# Antibody substitutions at the PrcB interface

The target is a protease complex subunit PrcB family protein from Virgibacillus, possibly a single domain of it.

Target sequence: MSDKLAFQKTKVDAAPDNVQEWIRQNRSKQQNKVFRENGKTYVVILLGQKTTGGYNVEMEQIRRAKTENGNSINLVSYSVTEPEQGSINIQVLTYPMAIAVLDGEVKGEFQFKRKKNGEK

Starting antibody Fv, numbered sequentially along each chain: VH: QVQLVESGPALVKPTQTLTLTCSFSGFSLSTVGTAVSWIRQPPGKALEWLALIDWEDDKYYSSSLKTRLTISKDTSKSQVVLTMTNMDPVDTATYYCARTSSTTTQVYQYFDLWGRGTLVTVSS VL: QPVLTQPPSASGTPGQRVTISCSGSSSNIGSSDVSWYQQVPGTAPKLLIYGDSSRPSGVPDRFSGSKSATSASLAISGLQSEDEADYYCAAEDYSGDIGYVFGGGTKLTVL

A model of the two together, with the target as the first chain:
């Protein structure tokens, strides 16, 4: 409870210009990045390029924790919904992603954990 | 000294249950981002990942073997235990435990420290 | 059948450059970082490359890794006799439950 960080979902077009530019340049590859801009922290998850729709990325929780050596990290838990087998999805390039905004410049390293679907 | 040591070696008969203990030192499974995996290697064959347990007690299993596997931990003893039911001669292999480490992209992405392995032979 | 495909063998003479390929799919190499492991016969595997191209401390810079789309490659330049070993690639796999997959391994012979 006290370890959880509050965040809000945001869209690409509401992110700062440098975050939008980085996303445009990098969205074809699975990767994650954190930006500290204008007194806020942006957490970005990119799944990379997909050839169908039906993917969704959901950030479930961000929380602060201590590592073995006593440093603090911020652990981002997220889930991915994938197209169901047998479902019909449009064959189109997609770039599934999630963006979270936190107040303040959140210090420390961020690490990312993909959870099984339906787990919290 | 950071290390992991598997129990054994073991000789089991077909249909019996295998229990392996990984005893480790120099790190703790109570620390965020820490995980331990089991990986096996049949003689002359490729490595096969079996299971992982992490500091949150989340458990992940090989899809093909998940009905036969149970992984657990005892953080106070610095131990991880793998149980595999209904052993068969094809399960003869060297079994490794390994620390599973993170990148900035994803936790638990690679195996940075390996035990020396333990031979498990399944024979009538 | 291993999920990730590697050539079963490779060879070279000291000083040469050898490349070992690792082919996967969008559900593994296309969605996660690749790591590489060296296994000298009779010993446990040792981490050689993580994060597609990063070397842990103690691994010489003549070992390099790269990834493109759903394939990865390990390159060994300045080949030495001690490089004779089995080499495995690995990645997370999301085609079922979250798990890990290895390549079938490549036996490297140094002449």

All structures and outcomes here are computed by a structural model and remain unverified by measurement.

## The CDR loops and the target's basic residues

The first variant carries light-chain I98H in CDR-L3, where the isoleucine rests against target R114 and K115. Per the model, this probably leaves recognition of the target intact. The histidine only grazes target R114 and K116, suggesting that the isoleucine's contacts are dispensable. The starting design remains the incumbent.

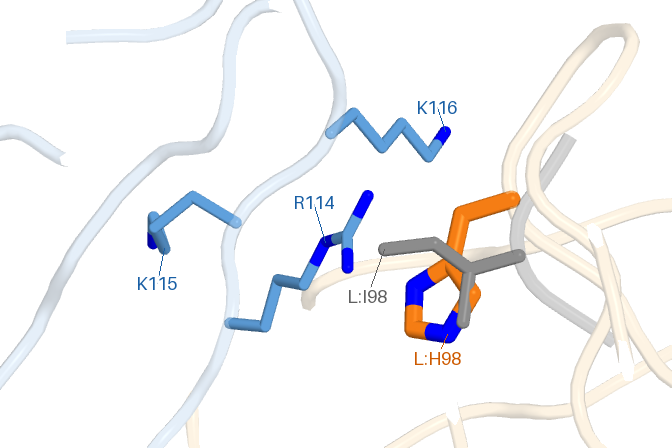
Light-chain I98H near target R114, K115 and K116, with the old side chain gray, the new one orange and target residues blue. Each close-up shows one of several predicted models, with close polar atoms joined by dashes; the text counts only contacts that most of the models share.

Next come heavy-chain T34L and V107I. T34 has no lasting target contact, while V107, in CDR-H3, lies against target F112 and K113 and shares a backbone hydrogen bond with F112. In this model, the pair appears to leave the binder no better or worse at binding. L34 stays clear of the target, and I107 keeps the packing without the hydrogen bond, so isoleucine seems tolerable here. Neither is kept.

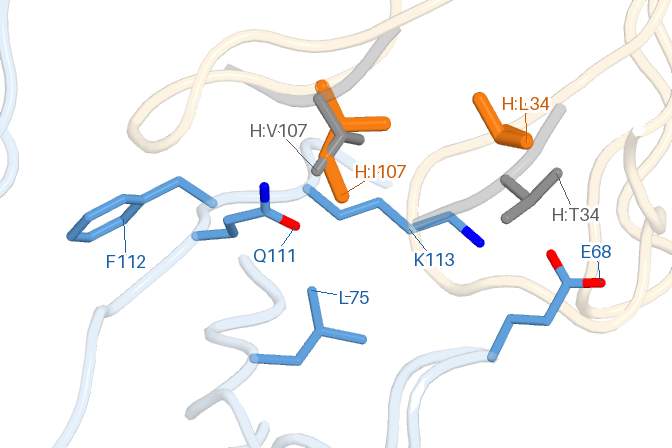
Heavy-chain V107I and T34L, with target L75, Q111, F112 and K113.

Heavy-chain G33K, E56Q and Q106I arrive together. G33 brushes target Q111, E56 forms salt bridges with target R63 and K113, and Q106 hydrogen-bonds to target Y78. With these introduced, predicted affinity falls sharply. The model cannot place the antibody reliably. Removing an acid and adding a lysine plausibly suits this basic surface poorly, and isoleucine cannot make the glutamine's hydrogen bond, but the effects cannot be separated.

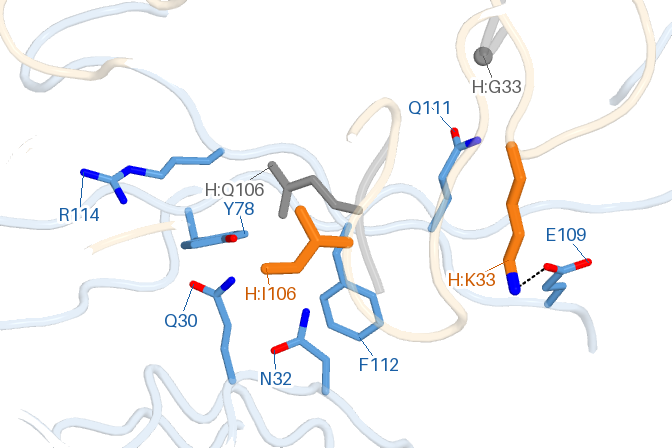
Heavy-chain Q106I and G33K, with target Y78, Q111 and F112.

Consider heavy-chain D54Y, which replaces a CDR-H2 aspartate salt-bridged to target K113. Relative to the incumbent, computed affinity is greatly lowered. No dependable binding geometry emerges. Since this substitution stands alone, the position clearly matters to the model, probably because a bulky, neutral ring cannot replace a compact charge partner for the lysine.

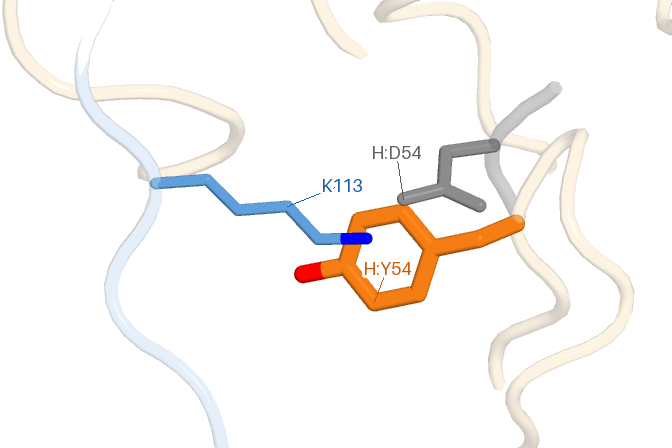
Heavy-chain D54Y beside target K113.

Another variant combines heavy-chain E56L, D58E and T105F. E56 pairs with target R63 and K113; D58 pairs with target K113 and K115, close to the like charge of E119; T105 skims target N32 and F112. In terms of predicted binding, this is a large step backward. The complex is too uncertain to interpret. Losing the E56 charge again is a plausible cause, though the longer acid or the added ring could contribute.

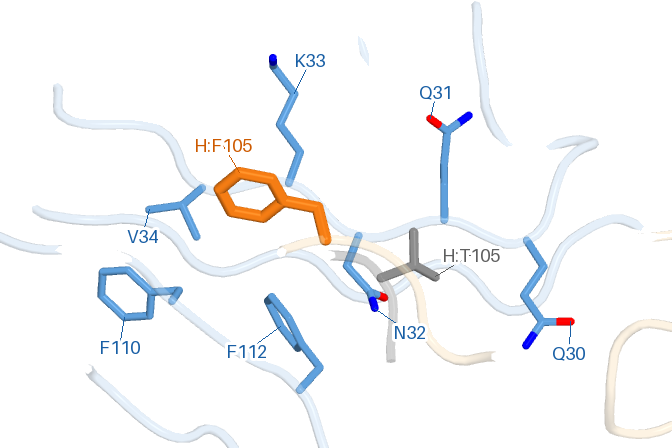
Heavy-chain T105F, with target N32, F110 and F112.

## CDR-L3 and the surface around target R114

Heavy-chain V107I, at the contact with target F112 and K113, now joins light-chain Y94D, which replaces a tyrosine lying against target R114. Versus the incumbent, this variant is probably a much weaker binder. Its placement is unresolved. Because V107I was tolerated earlier, suspicion falls on the aspartate, even though an acid might seem a natural partner for arginine.

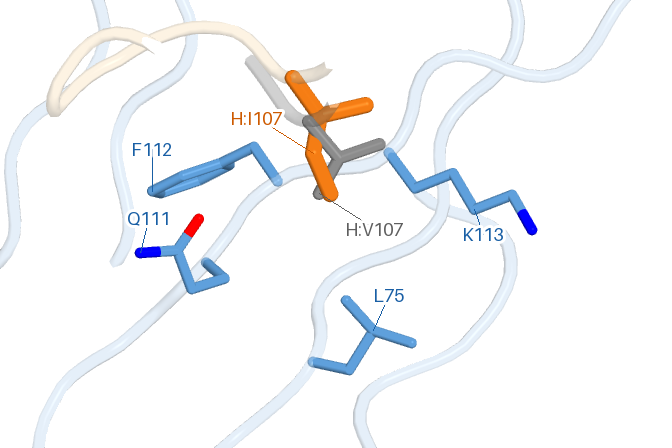
Heavy-chain V107I, with target Q111, F112 and K113.

Light-chain Y94E changes the same neighbor of target R114, alongside heavy-chain S28H, where the serine just reaches target E68. Per the model, the pair probably impairs recognition severely. Again there is no trustworthy complex. Neither acid is tested alone, but together the results suggest that light-chain position 94 disfavors negative charge, perhaps because target E82 is nearby.

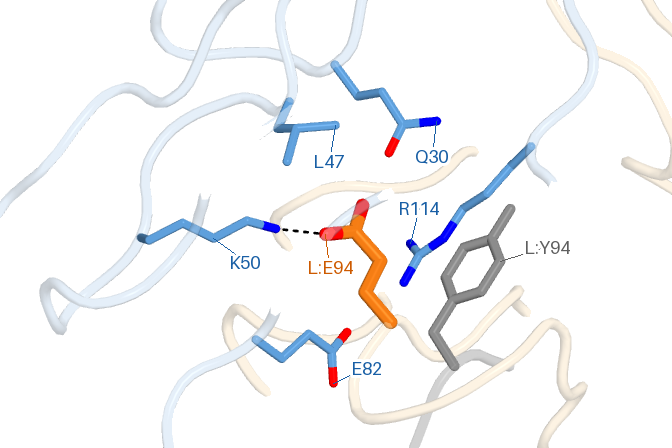
Light-chain Y94E, with target Q30, E82 and R114.

Light-chain Y94R puts a positive charge in place of the ring against target R114, and comes with heavy-chain F27Y, at a position without stable target contact. In this model, the variant appears to bind about as well as the incumbent. R94 makes a backbone hydrogen bond to target R114, and Y27 grazes target E68. Elsewhere, heavy-chain T103 gains a hydrogen bond to target Q111 while heavy-chain Q106 loses its bond to target Y78. Gains and losses may cancel, and the pair is not retained.

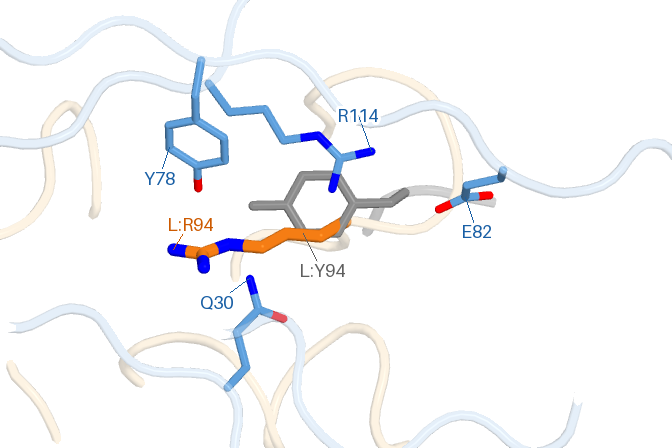
Light-chain Y94R, with target Q30, E82 and R114.

Light-chain S31A and Y94Q replace a serine hydrogen-bonded to target K50 and the tyrosine on target R114. With both introduced, modelled affinity holds steady. A31 only brushes target Q30, while Q94 hydrogen-bonds to Q30 and keeps both packing and a backbone hydrogen bond with target R114. A neutral polar residue apparently can stand in for the ring, but the incumbent is unchanged.

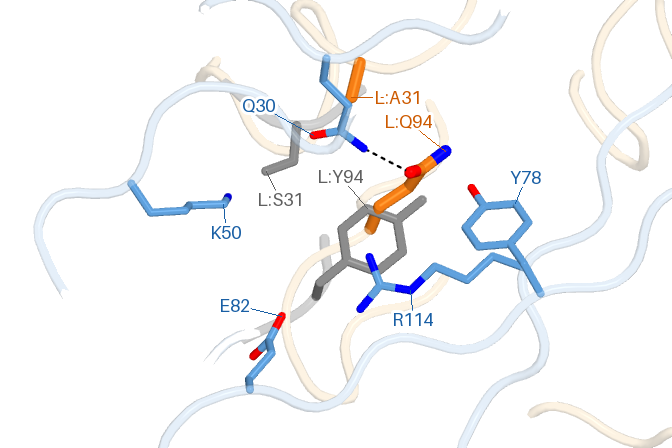
Light-chain Y94Q and S31A, with target Q30, K50 and R114.

## Around target L75, E68 and F112

Consider heavy-chain W55L in CDR-H2, where the tryptophan leans on target L75. Predicted affinity is neither raised nor lowered. The leucine makes no persistent target contact, but heavy-chain V32 now reaches target L75 and forms a backbone hydrogen bond with target K66, which may compensate. The incumbent keeps its tryptophan.

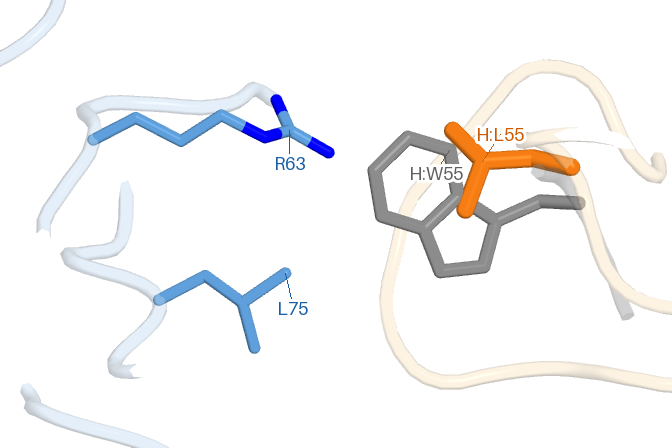
Heavy-chain W55L, with target R63 and L75.

Heavy-chain T31N alters a CDR-H1 threonine in glancing contact with target E68. In terms of computed binding, it is neither a gain nor a loss. The asparagine sits against target E68 and hydrogen-bonds to it, while heavy-chain V32 loses touch with target T67. A hydrogen bond to a loop residue may simply replace one to water. The substitution is dropped.

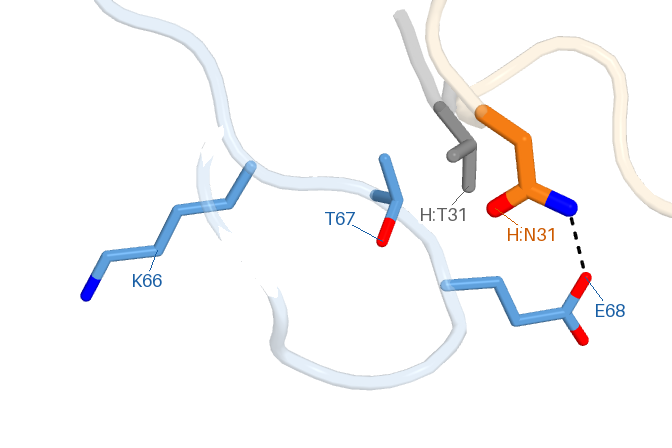
Heavy-chain T31N, with target K66, T67 and E68.

Heavy-chain V107I returns with light-chain Y94L and I98L. The original residues contact target F112 and K113, R114, and R114 and K115, respectively. Versus the incumbent, this variant is probably the weaker binder. The model gives no reliable arrangement to explain why. Leucine at light-chain 94 offers neither a ring nor side-chain hydrogen bonds, which may matter, but no substitution is isolated.

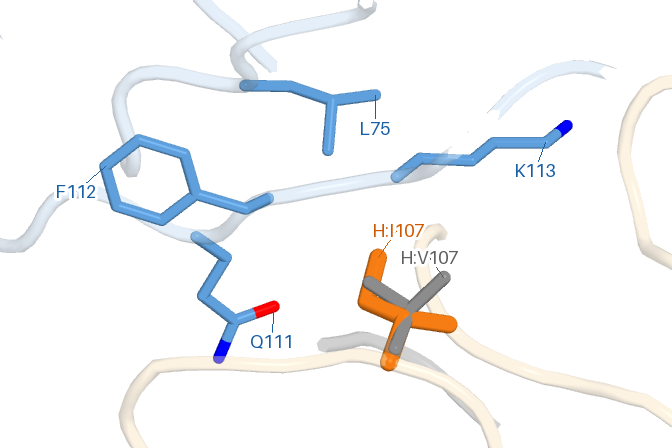
Heavy-chain V107I, with target L75, Q111, F112 and K113.

Heavy-chain W55F revisits the tryptophan resting on target L75. Per the model, it probably enhances recognition of the target. Phenylalanine keeps the same contact, so the contacts alone do not explain the gain. Its ring may fit more comfortably than tryptophan's while still reaching the target, as leucine does not. This variant becomes the incumbent.

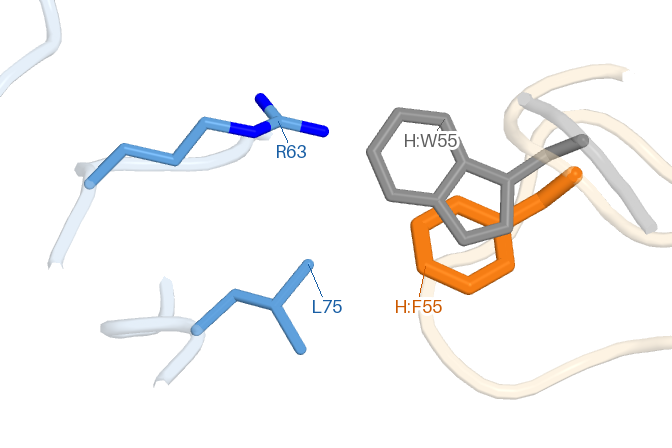
Heavy-chain W55F, with target R63 and L75.

## The target's F112 strand and its surroundings

On that background come heavy-chain V107L and Q109Y and light-chain I98F. V107 now lies along target Q111, F112 and K113, with its backbone bond to F112; Q109 has no regular target partner; I98 touches target R114, K115 and K116. In this model, the combination appears to leave the binder far better at binding. L107 retains the backbone bond and contact with target Q111 and F112. Y109 and F98 both settle against target K116, and F98 adds a backbone hydrogen bond with target N117. Aromatic rings suit a lysine's long aliphatic stem and charged tip, a plausible contribution, though the credit cannot be divided. All three pass into the new incumbent.

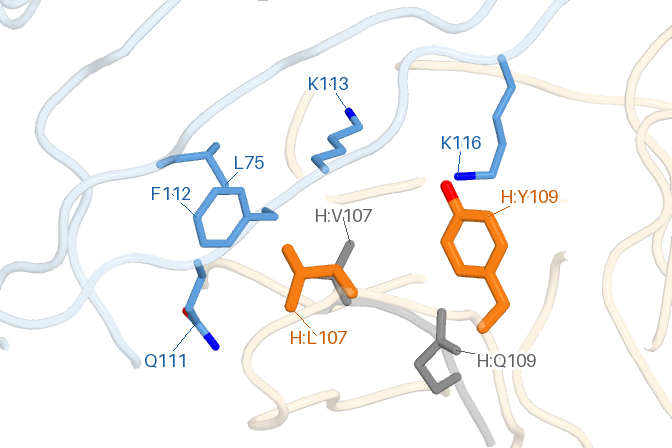
Heavy-chain V107L and Q109Y, with target Q111, F112, K113 and K116.

Heavy-chain A35G, at a position out of steady contact, is paired with light-chain Y94W, where the tyrosine now touches target R114 and K116. With these introduced, predicted affinity rises. G35 remains off the target, while W94 spans target R114, K115 and K116, and heavy-chain E56 gains a salt bridge to K115. The broader ring probably covers these long side chains better, although an indirect effect of the glycine is possible. Both are carried forward.

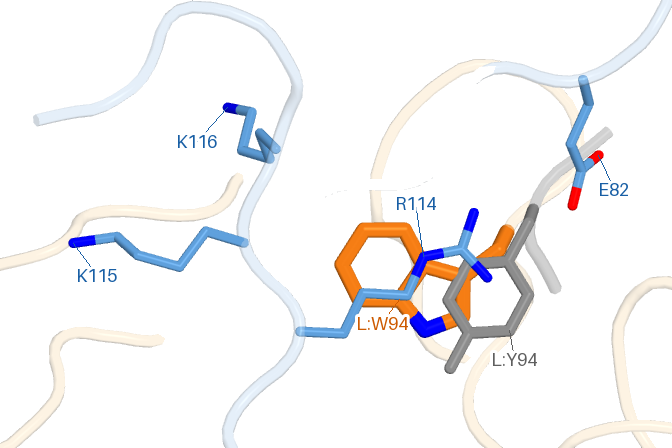
Light-chain Y94W, with target R114, K115 and K116.

Consider heavy-chain V32D, E56Y and T104A. V32 nestles against target A65, K66 and I73, with a backbone bond to K66; E56 pairs with target R63, K113 and K115; T104 skirts target E109 and Q111. Relative to the incumbent, modelled affinity is much lower. No credible complex is predicted. Placing a charge on a largely nonpolar patch and removing the E56 salt bridges could each be costly. The incumbent stands.

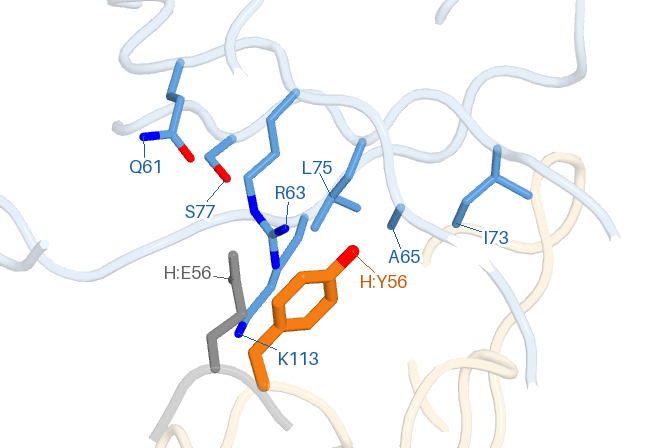
Heavy-chain E56Y, with target R63, L75 and K113.

## The interface as a whole

The best design carries heavy-chain A35G, W55F, V107L and Q109Y with light-chain Y94W and I98F. It is predicted to bind far better than the starting design, with a confidently modelled interface.

Its sequence is: VH: QVQLVESGPALVKPTQTLTLTCSFSGFSLSTVGTGVSWIRQPPGKALEWLALIDFEDDKYYSSSLKTRLTISKDTSKSQVVLTMTNMDPVDTATYYCARTSSTTTQLYYYFDLWGRGTLVTVSS VL: QPVLTQPPSASGTPGQRVTISCSGSSSNIGSSDVSWYQQVPGTAPKLLIYGDSSRPSGVPDRFSGSKSATSASLAISGLQSEDEADYYCAAEDWSGDFGYVFGGGTKLTVL

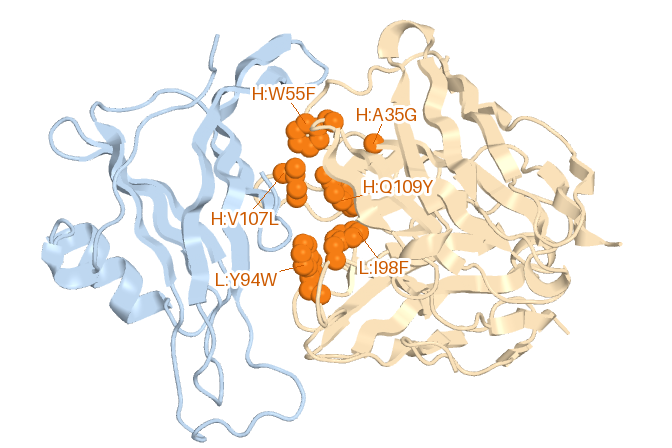
The whole final complex, with the target pale blue, the binder pale orange and side chains that differ from the start as orange spheres.

The predictions favor acids at heavy-chain 54, 56 and 58, facing target R63, K113 and K115. They favor phenylalanine at heavy-chain 55 against target L75, and a nonpolar residue at heavy-chain 32 against target A65 and I73. In CDR-H3, heavy-chain T105 and L107 pair with the backbone of target F112, while Q106 supplies hydrogen bonds to target N32 and Y78.

Along target R114 to K116, the predictions favor a broad aromatic at light-chain 94. Rings at heavy-chain 109 and light-chain 98 belong to the largest predicted gain, although their contacts do not persist in the final model.

The changes to avoid are tyrosine at heavy-chain 54 and, on evidence from combined substitutions, loss of the acid at heavy-chain 56 or an acid at light-chain 94. This basic surface appears to want negative charge from CDR-H2 and aromatic packing from CDR-L3.